The starting design is a 78-residue minibinder that sets a helix, a loop and the edge of a β-sheet against its target, a YkgJ family cysteine cluster protein from Acidobacteriota (possibly one domain of it).

Target: MPHVPRPAADTQLVQIVDTALADASARSGPWLACRPGCTQCCHGVFEIHLLDAARLQEGLAKLRVNDPKRAARVEQRAHEAVERLSAEFPGDPETGLLDKTEEAEAAFEDFGNDEPCPALDPTTGTCDLYEYRPMTCRVFGPPVRDDRGGLGVCELCFQDAPQEEIVRCEMVPDPDGLETKLLAEVEKQEGTTRYTIVAFALNKD

Starting design: VKEINEELKSSPALKSLDYFDRTFKGRFLFLVKLKSGEEYWVRYKRAKNPETGKKERYLAYFKPTDGKREEHLFLLKR

In silico complex, binder last:
Amino acid sequence: MPHVPRPAADTQLVQIVDTALADASARSGPWLACRPGCTQCCHGVFEIHLLDAARLQEGLAKLRVNDPKRAARVEQRAHEAVERLSAEFPGDPETGLLDKTEEAEAAFEDFGNDEPCPALDPTTGTCDLYEYRPMTCRVFGPPVRDDRGGLGVCELCFQDAPQEEIVRCEMVPDPDGLETKLLAEVEKQEGTTRYTIVAFALNKD
Amino acid sequence: VKEINEELKSSPALKSLDYFDRTFKGRFLFLVKLKSGEEYWVRYKRAKNPETGKKERYLAYFKPTDGKREEHLFLLKR
Repeated sequence: MPHVPRPAADTQLVQIVDTALADASARSGPWLACRPGCTQCCHGVFEIHLLDAARLQEGLAKLRVNDPKRAARVEQRAHEAVERLSAEFPGDPETGLLDKTEEAEAAFEDFGNDEPCPALDPTTGTCDLYEYRPMTCRVFGPPVRDDRGGLGVCELCFQDAPQEEIVRCEMVPDPDGLETKLLAEVEKQEGTTRYTIVAFALNKD
Repeated sequence: VKEINEELKSSPALKSLDYFDRTFKGRFLFLVKLKSGEEYWVRYKRAKNPETGKKERYLAYFKPTDGKREEHLFLLKR
């Protein structure tokens, strides 16, 4: 997948969301299943947008400088993942871009559901690109109130919790809608609104 | 039972669920409140339809107070 430039303001977006996550996590306490070594959300391919891809690519580039052996392992896992995934990929395996047709979206529901994330270190159960994870990975755990008023929660979390506790622990990750604005900038710059997956974002060539 | 299925299927809250399900492939439970005031945790689930033998899309739901989280499945047709 080609390089995607990361907007400078994306650092502020990540800070906003990570602050909201930290605050909601502190309020949630024992209701959260999320711990170092919890890897359930790291299994199964999911969609990422180009802003997520840009973030991951910058993280891998920094990892190559700071820990080249770890970076090589991430690159090897991403390469192997692309090899396993390419034949059934509901998009263009040369670009890593998903098709937006109804047929491709339906095929994606059954695609790669047992595939581990290439950023996951299988030995430690930790993410090698944790600080650069997709937005999806930053809102997983506490109850999330989205901009449409919907409320969602990780299936492992808040088991048997009263509604009052769920509401008390809610996060609103991006109240000003900064992600939508930054994504629109990246999409205009790249000439596409198509999504990708982590394996292709981390695999060059 | 039939009334619950139809109310969930027609709920405007499913637009938010469609977004989360595409992102997490059924790992994210979404809260839906019915007109009665009853609440359900809801997700999409692909499972084998015993009548056709094919994997099909279901709406899966259970009450937040159900500690066993036993899902009721409602087949979604195209």

The binder's first strand pairs with the target's backbone at L151 and V153. Binder F24 and F28 rest on target F140, while binder arginines meet target E109, D110 and E155. All structures and binding outcomes here are model predictions, not measurements. Each variant mutates the baseline, the best binder so far.

## Variant 1

Q: What does K25F/F28L/D66H/R69K do?

A: Computed binding goes down, and no reliable pose emerges. Phenylalanine cannot replace binder K25's hydrogen bonds to target N113 and nearby backbone, a plausible cause, though the mutations are not tested separately.

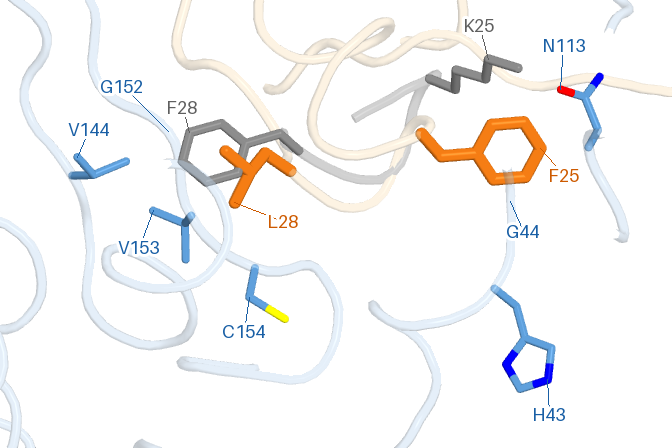
K25F/F28L near target G44, N113 and V153, with old side chains gray, new ones orange and target residues blue. Here and below, any dashes link polar atoms that lie close in one sampled model; the text counts only contacts that most of the models share.

## Variant 2

Q: How does R27H/F28Y/L29M/R69K fare?

A: It is predicted to be harmless, and the baseline stays. Binder H27 hydrogen-bonds to target Q40 instead of H43, while the new tyrosine and methionine both touch target V153. Binder K69 loses arginine's contacts, which appear dispensable here.

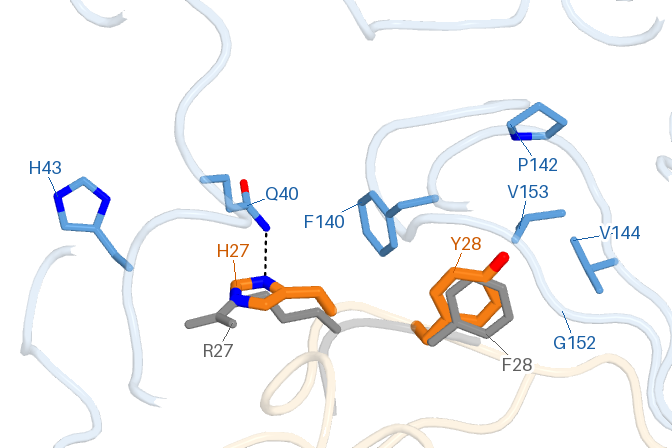
R27H/F28Y near target Q40, F140 and V153.

## Variant 3

Q: What follows from F28N/R46E/R57K/G67M?

A: A predicted loss, with no dependable pose. F28N removes a ring from target F140, and R46E puts an acid where arginine paired with target E109 and D110. Either could contribute.

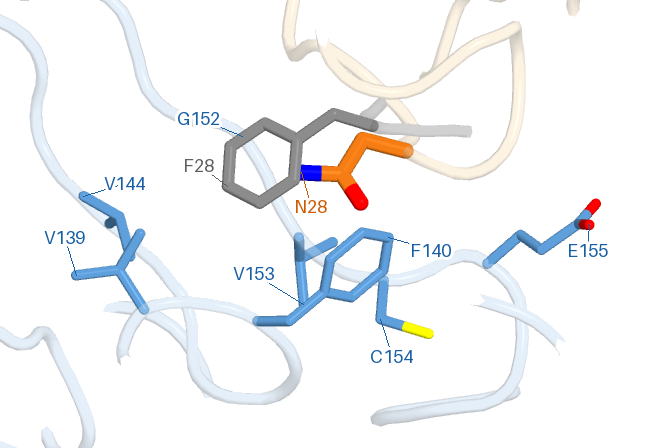
F28N near target F140, V144 and V153.

## Variant 4

Q: Does Y19F/L29A/F30M/Y44F change anything?

A: Computed binding holds about level, so the baseline stands. Binder F19 reaches target D146, while M30 loses touch with target L151. Binder A29 keeps its backbone bond to target V153, as expected for an interaction that needs no side chain.

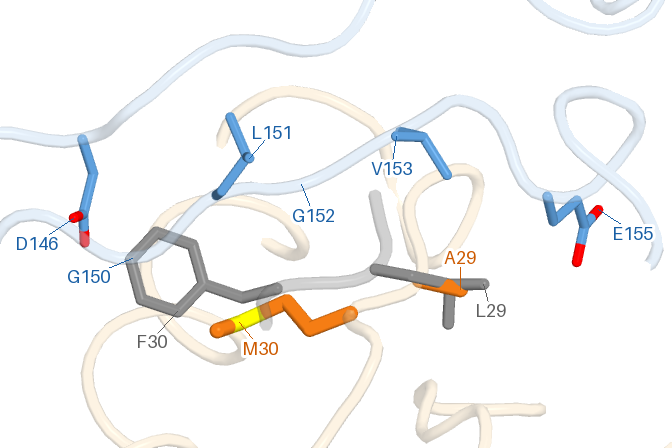
L29A/F30M near target G150, L151 and V153.

## Variant 5

Q: What about Y19W/F28H?

A: This is a predicted gain and becomes the baseline. Binder Y19 only grazed target R148, whereas the larger tryptophan lies against target D146. Binder H28 keeps a ring on target F140 and adds a hydrogen bond to its backbone, which phenylalanine's side chain cannot do. Either mutation may be responsible.

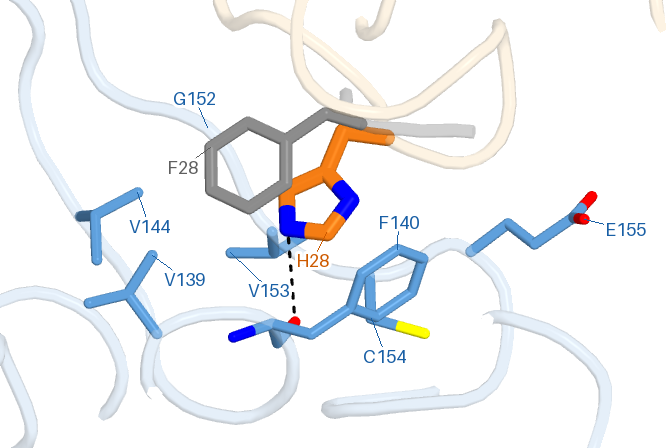
F28H near target F140, V153 and C154.

## Variant 6

Q: What happens with R27Y?

A: Computed binding goes down. Tyrosine keeps arginine's bonds to the target backbone at Q40, H43 and E155, so local contacts explain little. Elsewhere, binder F20 loses target G150 and L151, which may matter.

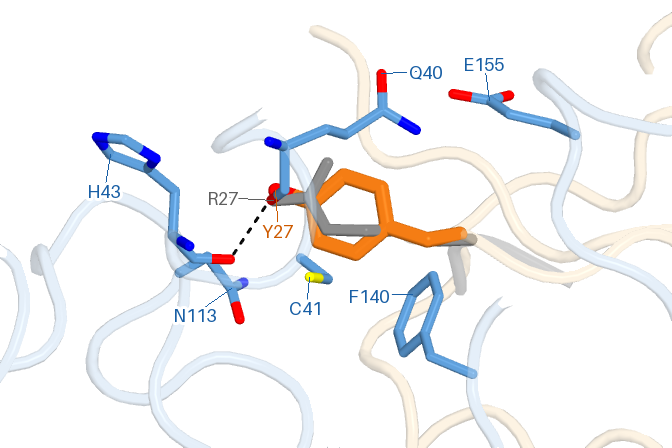
R27Y near target Q40, H43 and F140.

## Variant 7

Q: How does L29I/R69D compare?

A: It is predicted to be harmful. Binder I29 keeps only its backbone bond to target V153, and D69 loses target E155, C157 and Q159. Similar losses were tolerated earlier, so the cause may instead be the new negative charge near an acidic surface.

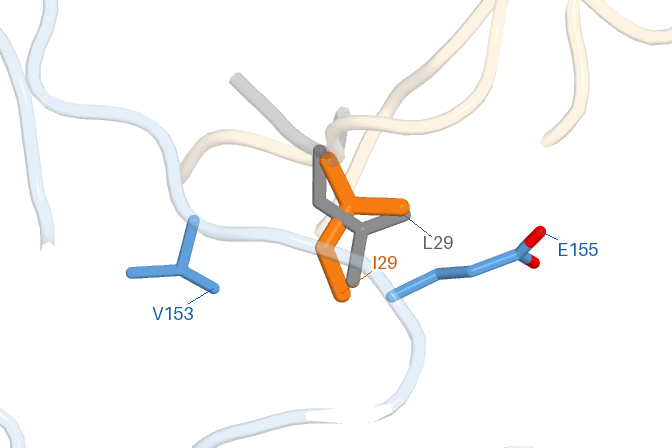
L29I near target V153 and E155.

## Variant 8

Q: What is the effect of F24L, in the binder's helix?

A: A predicted loss. Phenylalanine spans target T136, V139, F140 and V144, but leucine misses the valines. This largely hydrophobic patch seems to need the broad ring.

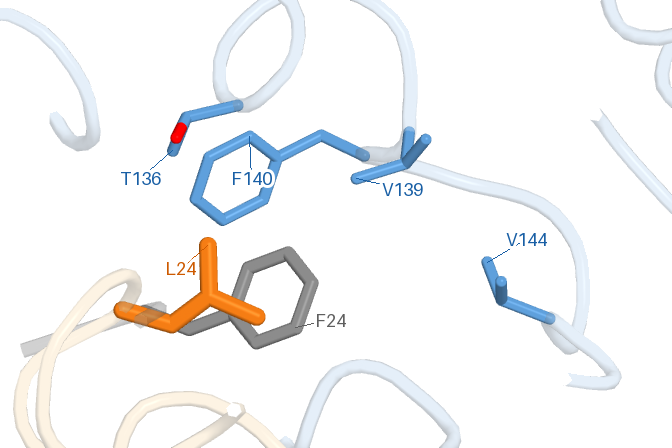
F24L near target T136, V139, F140 and V144.

## Variant 9

Q: Where does R57Y lead?

A: Computed binding falls. Arginine forms a salt bridge with target E109, which the neutral tyrosine only brushes. With no other contact changing, the charge pair probably matters.

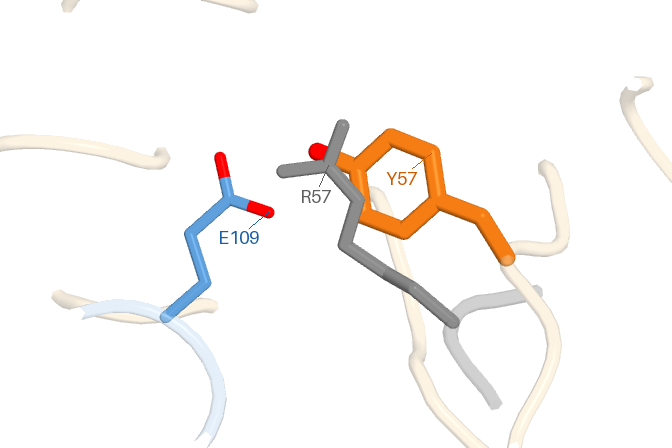
R57Y beside target E109.

## Variant 10

Q: What does K15R/F20Y/R22P/R46E bring?

A: It brings a predicted loss. The pose moves, and binder Y20 lacks phenylalanine's contacts with target G150 through G152. Binder P22 and E46 give up salt bridges to target E47 and D110, respectively. Proline may also strain the helix, but no single cause is isolated.

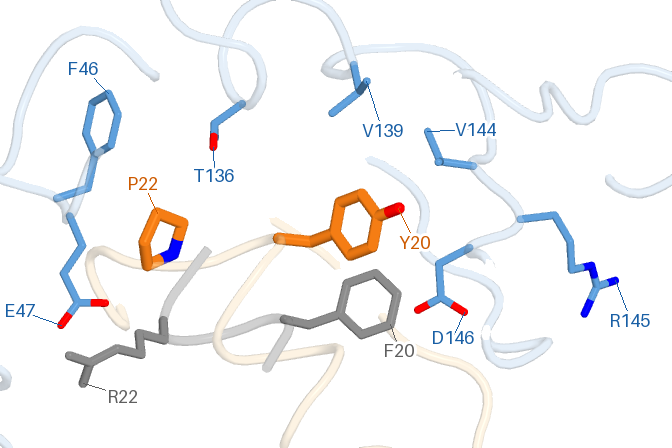
F20Y/R22P near target F46, E47, V144 and D146.

## Variant 11

Q: How does the binder respond to F24I/L31I/W41Y/R69K?

A: Computed binding drops sharply. In a shifted pose, binder I24 retains only target F140, and Y41 loses tryptophan's hold on target V153 and I166. Binder I31 reaches target I166, while K69 has no lasting contact. Shrinking both large aromatic residues probably costs too much hydrophobic contact.

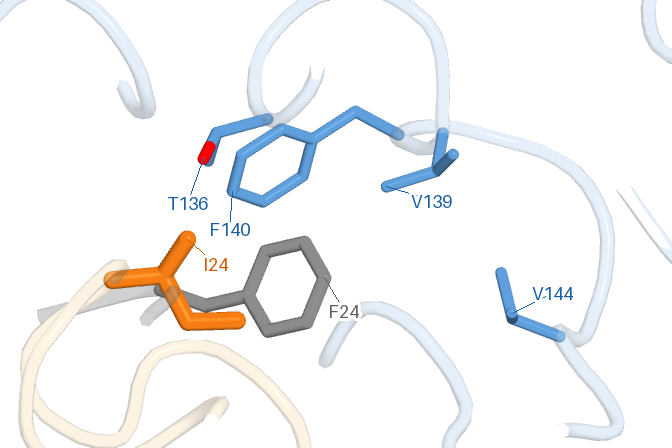
F24I near target V139, F140 and V144.

## Variant 12

Q: What comes of E39K/R57Y?

A: The pair is predicted to be harmful. Binder K39 loses glutamate's hydrogen bond to target Q163. Binder Y57 now leans on target E109 but cannot form a salt bridge. R57Y was unfavorable alone, so the role of E39K is unclear.

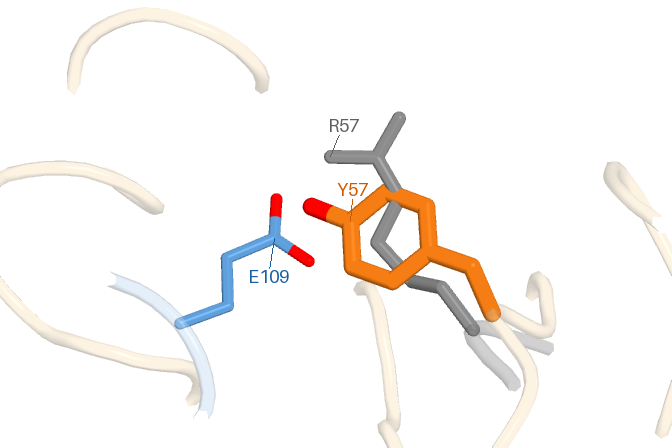
R57Y beside target E109, with the old binder overlaid on the new pose.

## Variant 13

Q: And K15D/T23V/R43L/P64K?

A: Computed binding goes down. Binder V23 settles against target T136, and K64 bonds to the target backbone at F158 and A161. However, R43L removes the salt bridge to target E155, and K15D loosens contact with target R148. These losses may outweigh the additions.

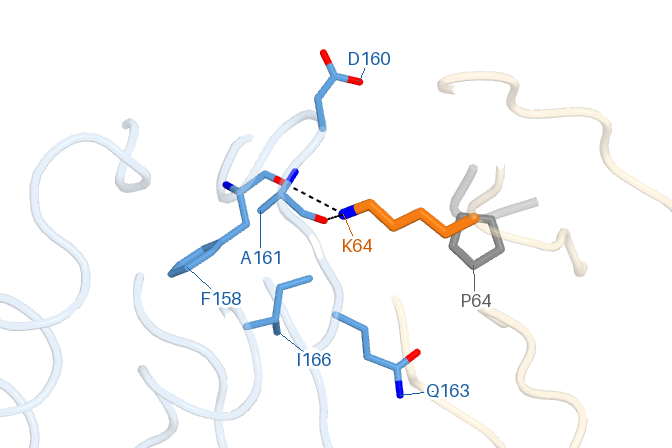
P64K near target F158, A161 and Q163.

## Variant 14

Q: What does R22K do?

A: Computed binding goes up, making this the baseline. Lysine keeps the salt bridge to target E47 and drops arginine's contact with target E105. The smaller side chain may fit better, but the contacts offer no clear explanation.

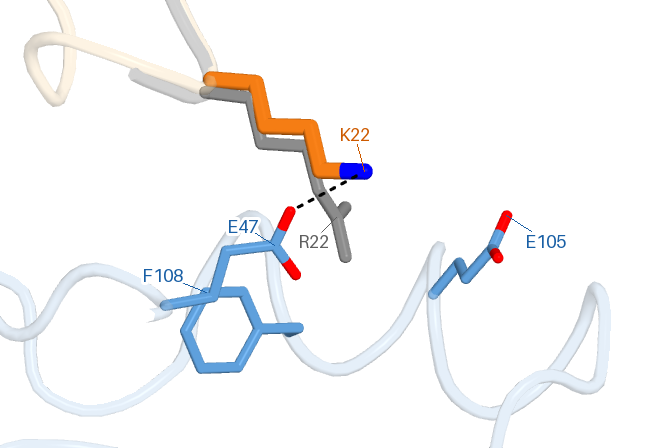
R22K near target E47 and E105.

## Variant 15

Q: How does F24L/E39L turn out?

A: It gives a large predicted loss. Binder L24 again misses target V139 and V144, while L39 touches target Q163 without glutamate's hydrogen bond. The loss exceeds that from F24L alone, so E39L may add to it, though the baseline has also changed.

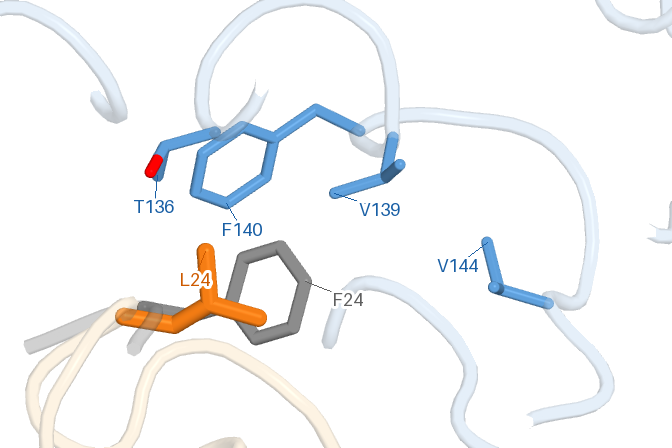
F24L near target T136, V139, F140 and V144.

## Variant 16

Q: What results from T23K/F30L/K63P/P64K?

A: The set is predicted to be helpful and is carried forward. Binder L30 touches target L151 as well as G150. Binder K64, unlike proline, can donate a hydrogen bond, here to the backbone of target A161, and it rests against target Q163. Binder K23 only skims the target, and P63 makes no lasting contact. Credit cannot be assigned individually, especially as P64K also appeared in a predicted loss.

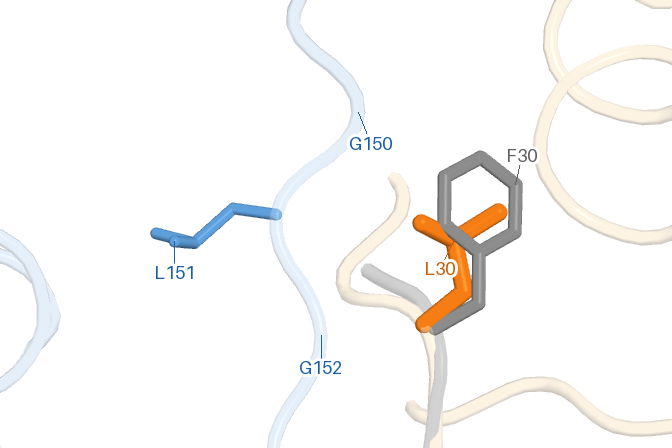
F30L near target G150, L151 and G152.

## Variant 17

Q: What is the outcome of F24I/W41V?

A: Computed binding falls steeply. Binder I24 picks up target C41 but loses V139 and V144, and the short valine at binder position 41 cannot reach target V153 or I166. As in variant 11, reducing both aromatic residues seems to leave hydrophobic surface uncovered.

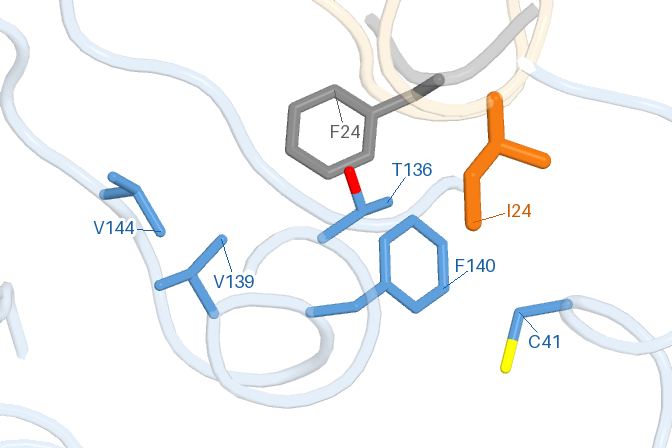
F24I near target C41, V139, F140 and V144.

## The resulting design

Variant 16 is the best overall. It carries Y19W/R22K/T23K/F28H/F30L/K63P/P64K, with a confidently modelled interface and a large predicted gain over the start.

Final design: VKEINEELKSSPALKSLDWFDKKFKGRHLLLVKLKSGEEYWVRYKRAKNPETGKKERYLAYFPKTDGKREEHLFLLKR

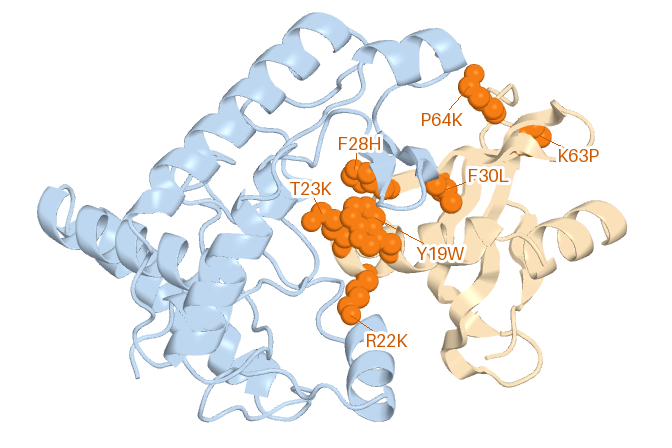
The final complex, with the target pale blue, the binder pale orange and side chains that differ from the start as orange spheres.

## What this target wants

The predictions favor an aromatic core. Binder F24 covers target T136, V139, F140 and V144, and every variant with leucine or isoleucine there is a predicted loss. Binder F20 spreads between target V144 and G152, W19 meets target D146, and W41 covers target V153 and I166, although none of these is tested alone. Binder position 28 appears to suit a ring against target F140, with histidine in the best design.

Beside this core, the predictions favor strand pairing from binder positions 29 and 31 to target V153 and L151, and they tolerate some side-chain variation at binder 29 and 30. Binder K25, R27 and K64 supply hydrogen bonds to the target's backbone.

Around the edge, they favor positive charge facing the target's acids: binder K22 at E47, R43 at E155, R46 at E109 and D110, and R57 at E109. The single mutations make the clearest case for keeping R57 and for lysine over arginine at 22. The changes to avoid, on these predictions, are shrinking the core aromatics, putting tyrosine at binder 27 or 57, and probably replacing interface arginines with acids.